Point mutations in a minibinder against a histidine triad protein

The starting design, a 94-residue minibinder, sat with its second strand paired to a strand of the target, a nucleotide-binding histidine triad protein from Bacillaceae. Its second helix lay against the neighbouring helical surface, with hydrophobic side chains flanked by salt bridges.

Target sequence: MNCLFCEISQSRQDAKIIYEDEHCLAILDIYPIRPGHTLVIPKKHVTDIHQLETDLYIHLMKVVRERSRYLQSTLNPKKVGMAIVGFDIDHLHVHLVPLEEYHDLTSQAYLHGTLKRETEEALAMMQRKLK

Starting binder sequence: GKITIAELERMLQEAHNDFANEFYERSGIRLPIRVFVHDDPNGYGTNKDGYKMDILIFFGKPEPDEEVDKLWEELLRKFFKQILKIVELFKKSQ

This is the structural model for those sequences.
Amino acid sequence: MNCLFCEISQSRQDAKIIYEDEHCLAILDIYPIRPGHTLVIPKKHVTDIHQLETDLYIHLMKVVRERSRYLQSTLNPKKVGMAIVGFDIDHLHVHLVPLEEYHDLTSQAYLHGTLKRETEEALAMMQRKLK
Amino acid sequence: GKITIAELERMLQEAHNDFANEFYERSGIRLPIRVFVHDDPNGYGTNKDGYKMDILIFFGKPEPDEEVDKLWEELLRKFFKQILKIVELFKKSQ
Repeated sequence: MNCLFCEISQSRQDAKIIYEDEHCLAILDIYPIRPGHTLVIPKKHVTDIHQLETDLYIHLMKVVRERSRYLQSTLNPKKVGMAIVGFDIDHLHVHLVPLEEYHDLTSQAYLHGTLKRETEEALAMMQRKLK
Repeated sequence: GKITIAELERMLQEAHNDFANEFYERSGIRLPIRVFVHDDPNGYGTNKDGYKMDILIFFGKPEPDEEVDKLWEELLRKFFKQILKIVELFKKSQ
């Protein structure tokens, strides 16, 4: 099975990594809802949160909260929205999105998959800010 | 009886409300949480059980606080046990 997030976790696929530990990584989404849109990903391949071993779930959610703090302190958005939604990739991943409007996280572009790919230059600059 | 998708959603929302209410009571921090459960008729590789659970949390502007961080971890452990029980009940009812 060719899973994008497994390949990134094993360093076989490039990504804009902004955090990594033994069990999780955080990367920039290349089709961001807003600048700084982050994916927090357990390295273990599971499809849903209830498939996580308890300690891994706790660790994942600790990383999610810490990265939310990092987004807030670095980018100063009105809020950070967390979403677990599973329409595109079968590897569990948690979206963290800097929000200026409540509806950003439920935007038509996001829900219908019409977001645009961000430039490598902008992604590299954001990576340096959030690392 | 068989637990419907709508019943699963209400059970999961109630568990998330319990978490958010206890977190607020012990930390003063409000965590708006919305849970949606949808049929997944396409089975698009993210859940073979025929449903999807979407969870939205809106984080405000937290300041670092070791006691709040410990509370977060404590409540997540308790809360995750509730989620596992709810999912198991739903599966057994099918």

All structures and binding outcomes described here were computed rather than measured. Each design was made from the best one so far, the incumbent, and compared with it.

Y51F removed the hydroxyl from a tyrosine on the binder's second strand that only grazed target H50. The mutation was a predicted upgrade to binding, and this design became the incumbent. The phenylalanine rested against target H50, which also gained a hydrogen bond from binder D49, although binder L56 and F80 lost contact with target L105 and I49, respectively. Without its hydroxyl, the ring may have settled more easily against the histidine.

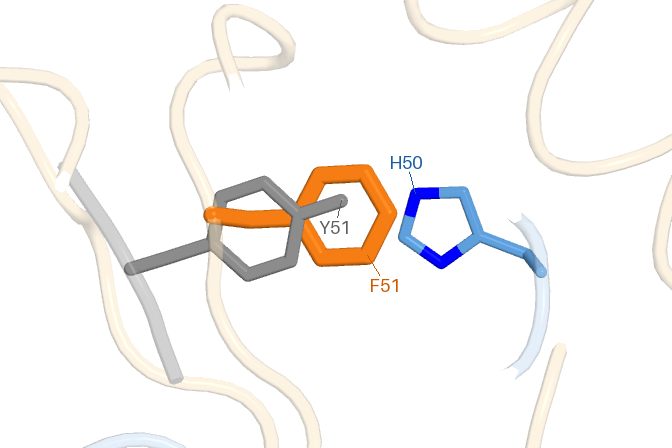
Y51F beside target H50, with the old side chain in gray, the new one in orange and the target in blue. In every panel, a dashed line is a polar contact in that particular model; the discussion ignores those that don't recur across predictions.

I55V shortened a strand residue that lay against target M82 and I84 and paired with the I84 backbone. Its predicted effect on binding was essentially nil, and the incumbent stayed. Valine gave up the side-chain contact with target I84 but kept the backbone hydrogen bond and the M82 contact, which were apparently sufficient.

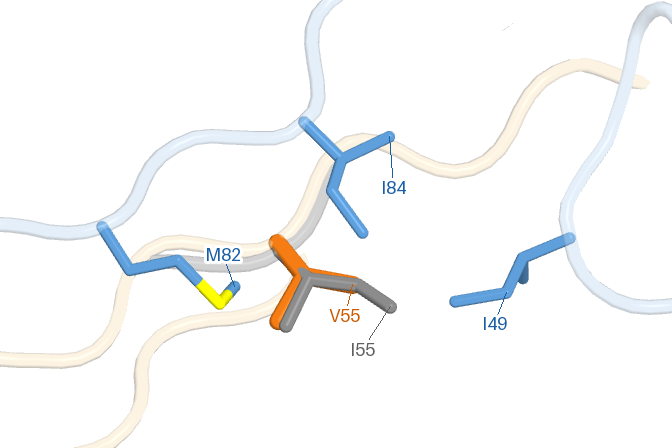
I55V with target I49, M82 and I84.

D54A trimmed a strand aspartate that touched target V85 and hydrogen-bonded to the backbone of target G86. The prediction was no change in binding, so the mutation was not kept. Alanine retained only the V85 contact, while binder K52 formed a salt bridge with target D90 and binder L56 regained target L105. The lost hydrogen bond was probably either minor or offset by these gains.

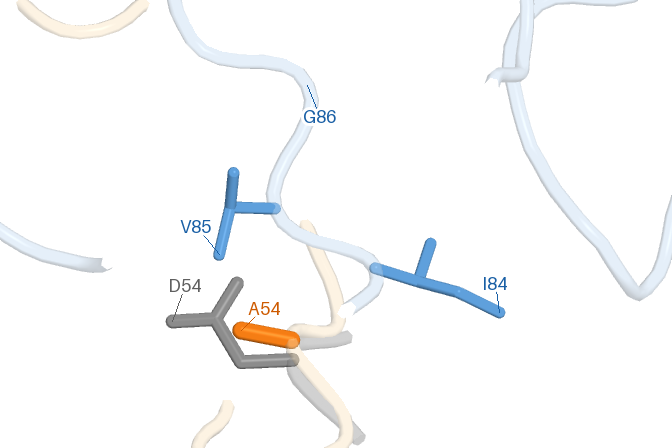
D54A with target I84, V85 and G86.

L76Y placed tyrosine on the binder's second helix, where leucine had nestled against target Y57 and M61. Modelled binding moved sharply downward, and the incumbent was retained. Tyrosine touched both residues and target I58, but binder W72 lost its hydrogen bond to the target M61 backbone, and binder F80 lost contact with target L52. The larger, more polar ring may have disturbed the seating of the helix, a cost that new contacts along the binder's strand did not repay.

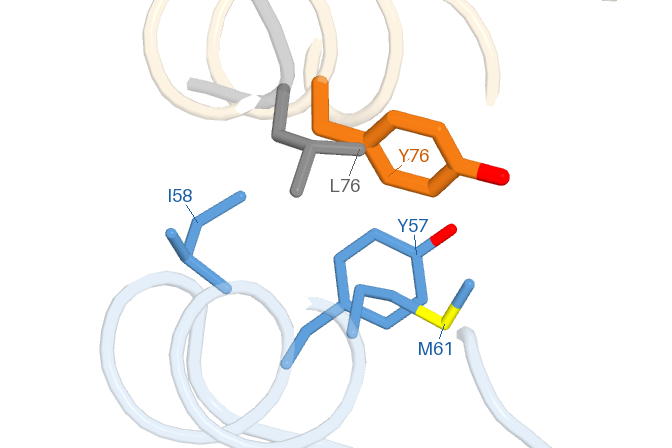
L76Y with target Y57, I58 and M61.

G45E added an acidic side chain at a loop glycine that lay just within reach of target D90. It amounted to a neutral mutation for predicted binding and was set aside. Glutamate likewise only brushed that aspartate, perhaps leaving the like charges too exposed to solvent to repel strongly.

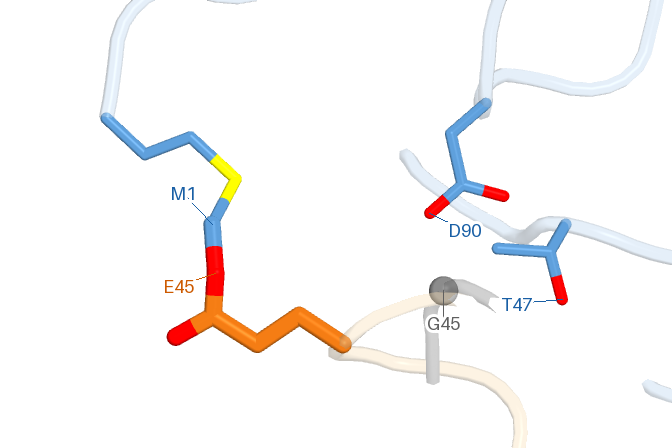
G45E with target M1, T47 and D90.

D54W put a large aromatic residue in place of the strand aspartate that contacted target V85 and the G86 backbone. The variant did essentially nothing to computed binding, and the incumbent stood. Tryptophan lost the hydrogen bond but spanned target V85 and F87, and binder Y44 also met F87. The added nonpolar contact may simply have balanced the polar one it replaced.

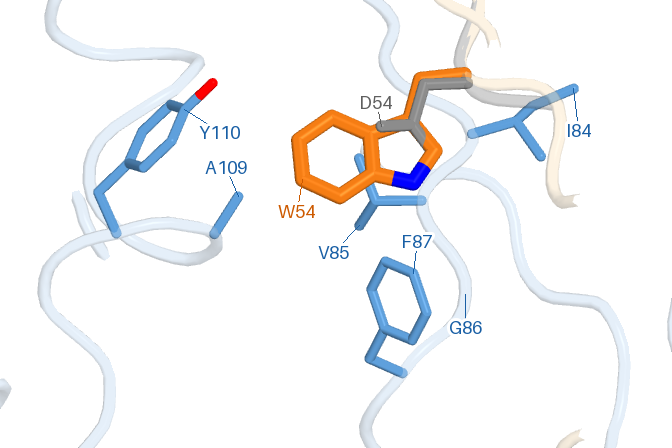
D54W with target I84, V85, G86, F87, A109 and Y110.

N47Q lengthened a loop amide that leaned on target D48. The predicted call was unchanged binding, and asparagine was kept. Glutamine hydrogen-bonded to target T47 instead, which suggested an even trade between neighbouring polar partners.

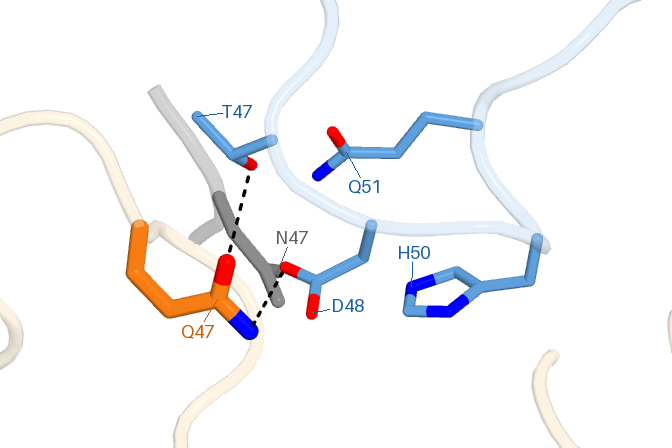
N47Q with target T47, D48, H50 and Q51.

D40W replaced a loop aspartate that had no persistent contact with the target. In the model, binding moved neither up nor down, and the mutation was dropped. Tryptophan reached target F87, and binder M53, I55 and F80 gained contact with target I49, while F80 parted from target L52. A contact between loops may have been too exposed or mobile to add much.

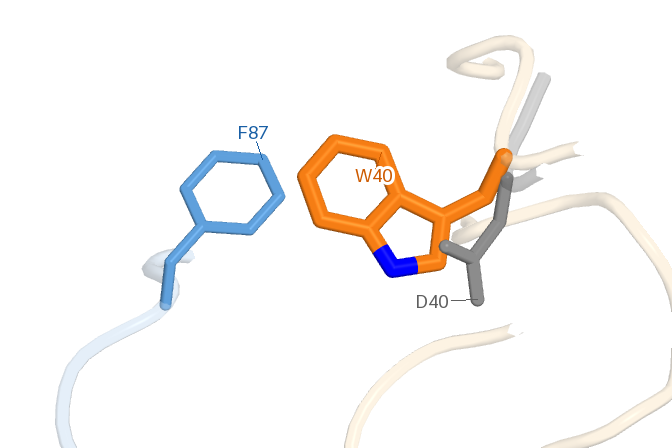
D40W with target F87.

D54I introduced a branched hydrophobic residue where aspartate had met target V85 and the G86 backbone. This was neutral for predicted binding and was not carried forward. Isoleucine covered target V85 and F87 without the hydrogen bond, and binder M53 touched target I49. The similar results for alanine, tryptophan and isoleucine implied that binder position 54 depended little on its side chain.

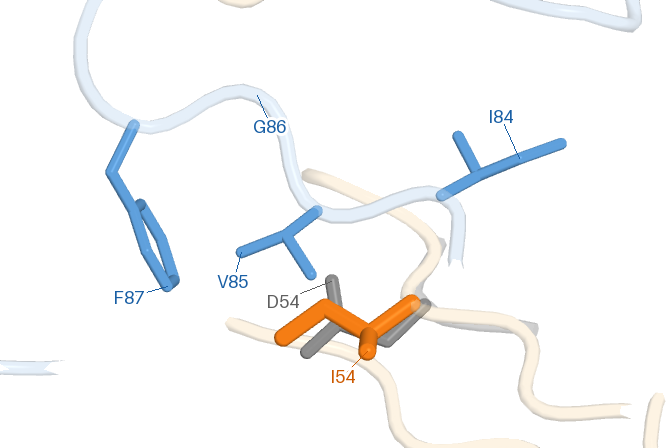
D54I with target I84, V85, G86 and F87.

L84N exchanged a second-helix leucine that rested on target H50 for a polar amide. Relative to the incumbent, which stayed, expected binding was about the same. Asparagine only skimmed the histidine, while binder Y44 gained a hydrogen bond to the target D88 backbone. Other binder residues around target H50, including F51 and F80, may have made the leucine dispensable.

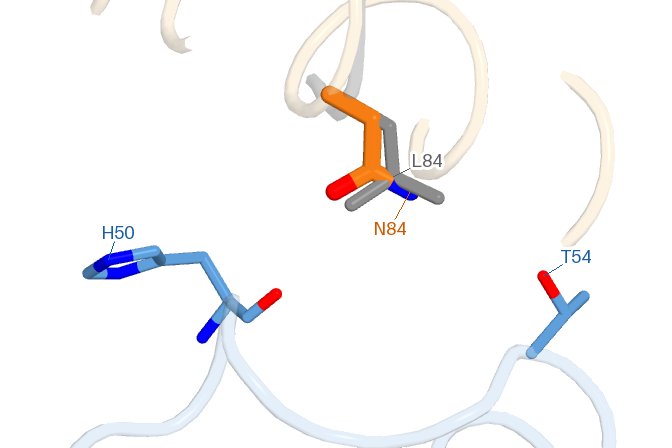
L84N with target H50 and T54.

N47T substituted threonine for the loop asparagine adjoining target D48. The calculation indicated no effect on binding, and the incumbent remained. Threonine made no lasting contact with the target, although binder K52 hydrogen-bonded to the backbone of target T47. The asparagine's contact thus appeared easy to spare.

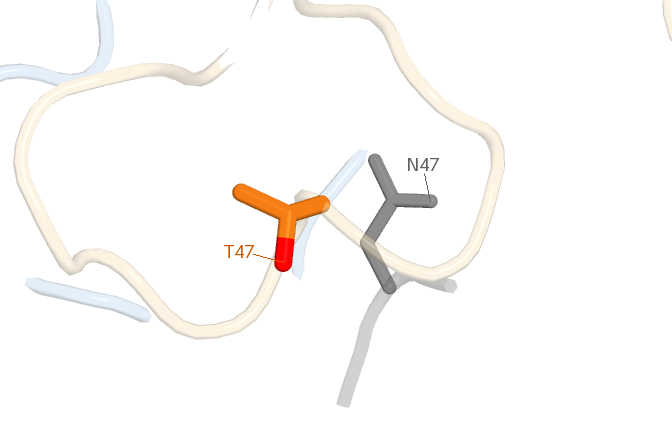
N47T, with the old binder laid onto the new pose and no target residue near enough to draw.

F59E put a charge at a strand position where phenylalanine had fitted against target V64, S68 and M82, its backbone hydrogen-bonded to target Q72 and V80. Modelled binding neither rose nor fell, and phenylalanine was retained. Glutamate exchanged those interactions for a salt bridge with target R65. Elsewhere, gains included a salt bridge from binder K52 to target D90, and losses included the contact of binder I55 with target M82. The new polar interactions may have compensated, but the contacts did not fully explain why so large a change was tolerated.

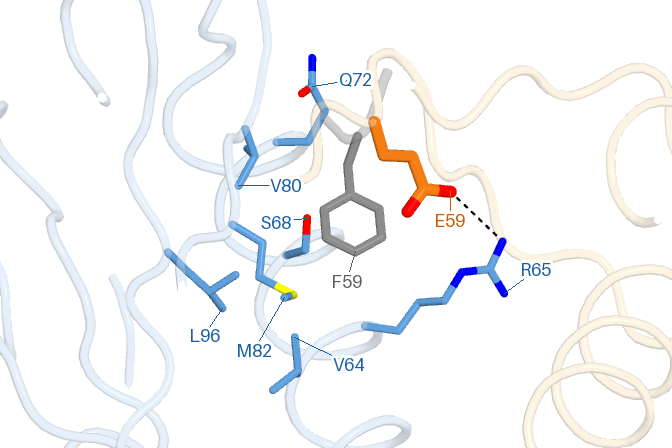
F59E with target V64, R65, S68, Q72, V80, M82 and L96.

N47D converted the loop amide lying against target D48 into an acid. The mutation was neutral in the binding prediction and was not adopted. Aspartate lost that contact, possibly through charge repulsion, and made only marginal contact with target Q51. As with glutamine and threonine, the result suggested that binder position 47 contributed little.

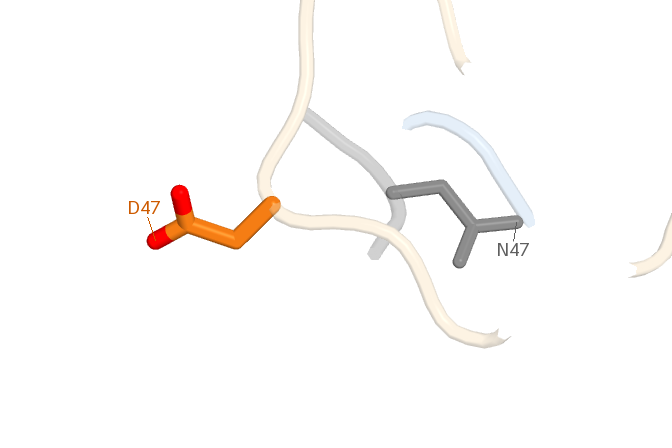
N47D, with the old binder overlaid on the new pose and no target residue within drawing distance.

F59M replaced the strand phenylalanine next to target V64, S68 and M82 with a flexible nonpolar chain. It made essentially no difference to predicted binding, and the incumbent held. Methionine kept only the backbone pairing with target V80, and binder I55 lost contact with target M82. Together with the glutamate result, this suggested that the ring mattered less than its packing implied.

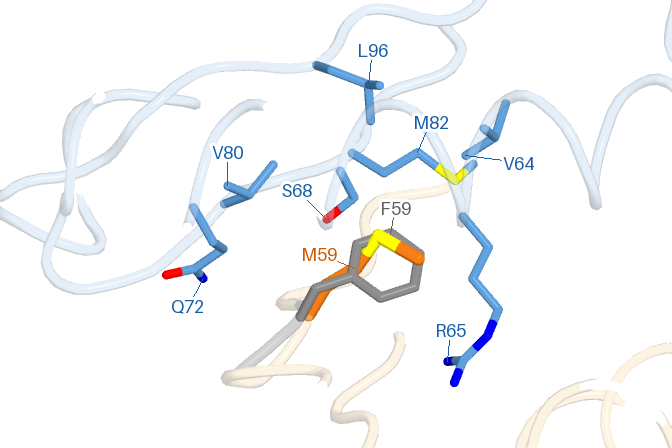
F59M with target V64, R65, S68, Q72, V80, M82 and L96.

I57M placed a longer, unbranched side chain at a strand position that touched target M82 and paired with its backbone. The prediction was enhanced binding, and the design, now Y51F+I57M, became the incumbent. Methionine preserved those interactions and also reached target M61. Binder Y44 settled against target F87 and D88 and hydrogen-bonded to the D88 backbone, while binder D54 lost contact with target V85. The longer chain probably filled nonpolar space between the target's strand and helix, though the loop contacts may also have helped.

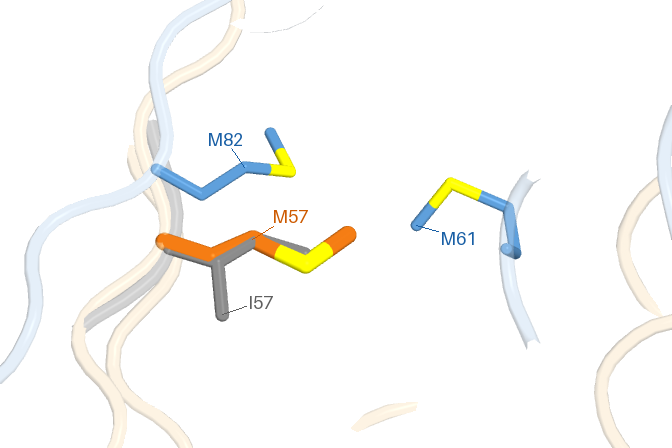
I57M with target M61 and M82.

L56I moved the branch point of a strand leucine that sat against target A83 and L105. Computed binding stayed level, so leucine was kept. Isoleucine made only glancing contact with target M82, A83 and L105, while binder F58 gained contact with target G81. That gain, or the preference of isoleucine for strands, may have offset the looser fit.

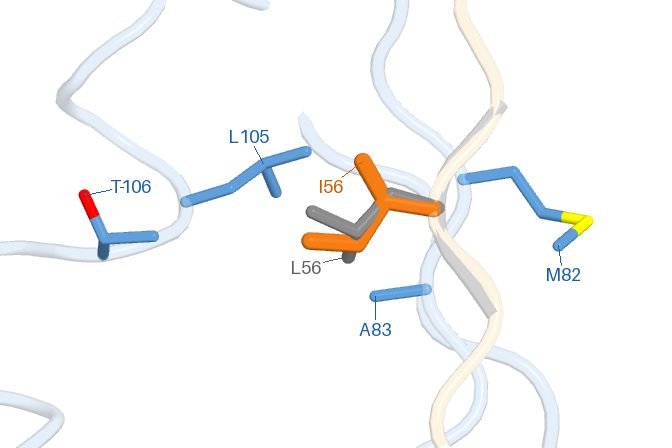
L56I with target M82, A83, L105 and T106.

F80Y added a hydroxyl to a second-helix ring surrounded by target H50, L52, T54 and Y57. It was a neutral mutation for predicted binding, and the incumbent was unchanged. Tyrosine still lay against target H50, T54 and Y57, and it hydrogen-bonded to the backbone of target I49, H50 and L52. Those bonds may only have repaid the cost of removing the hydroxyl from water.

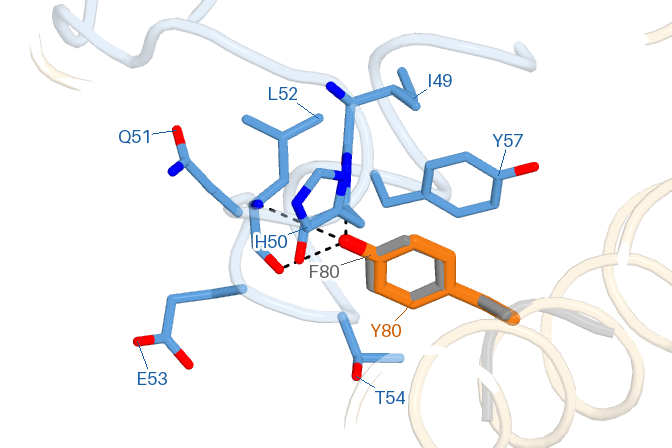
F80Y with target I49, H50, Q51, L52, E53, T54 and Y57.

The best design overall was Y51F+I57M. It was predicted to bind far better than the start, and its interface was modelled with confidence.

Final binder sequence: GKITIAELERMLQEAHNDFANEFYERSGIRLPIRVFVHDDPNGYGTNKDGFKMDILMFFGKPEPDEEVDKLWEELLRKFFKQILKIVELFKKSQ

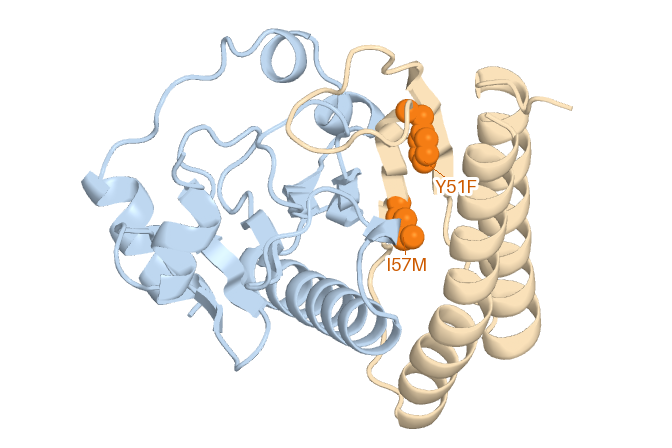
The final complex, with the target in pale blue, the binder in pale orange and binder F51 and M57 as orange spheres.

The predictions favored a binder strand paired with the target backbone at V80, M82, I84 and G86. On that strand, they preferred phenylalanine to tyrosine at position 51, against target H50, and methionine to isoleucine at position 57, spanning target M61 and M82. The binder's helix supplied hydrophobic W72, L76 and F80, with tyrosine also accepted at 80. Binder D69, E73 and R77 complemented nearby target charges, although they and W72 were never varied.

Binder positions 47, 54 and 59 tolerated varied side chains, and added bulk at 40 or 54, toward target F87, brought no predicted benefit. The substitution to avoid was tyrosine at binder position 76, where the predictions strongly favored the smaller, nonpolar leucine against target Y57 and M61.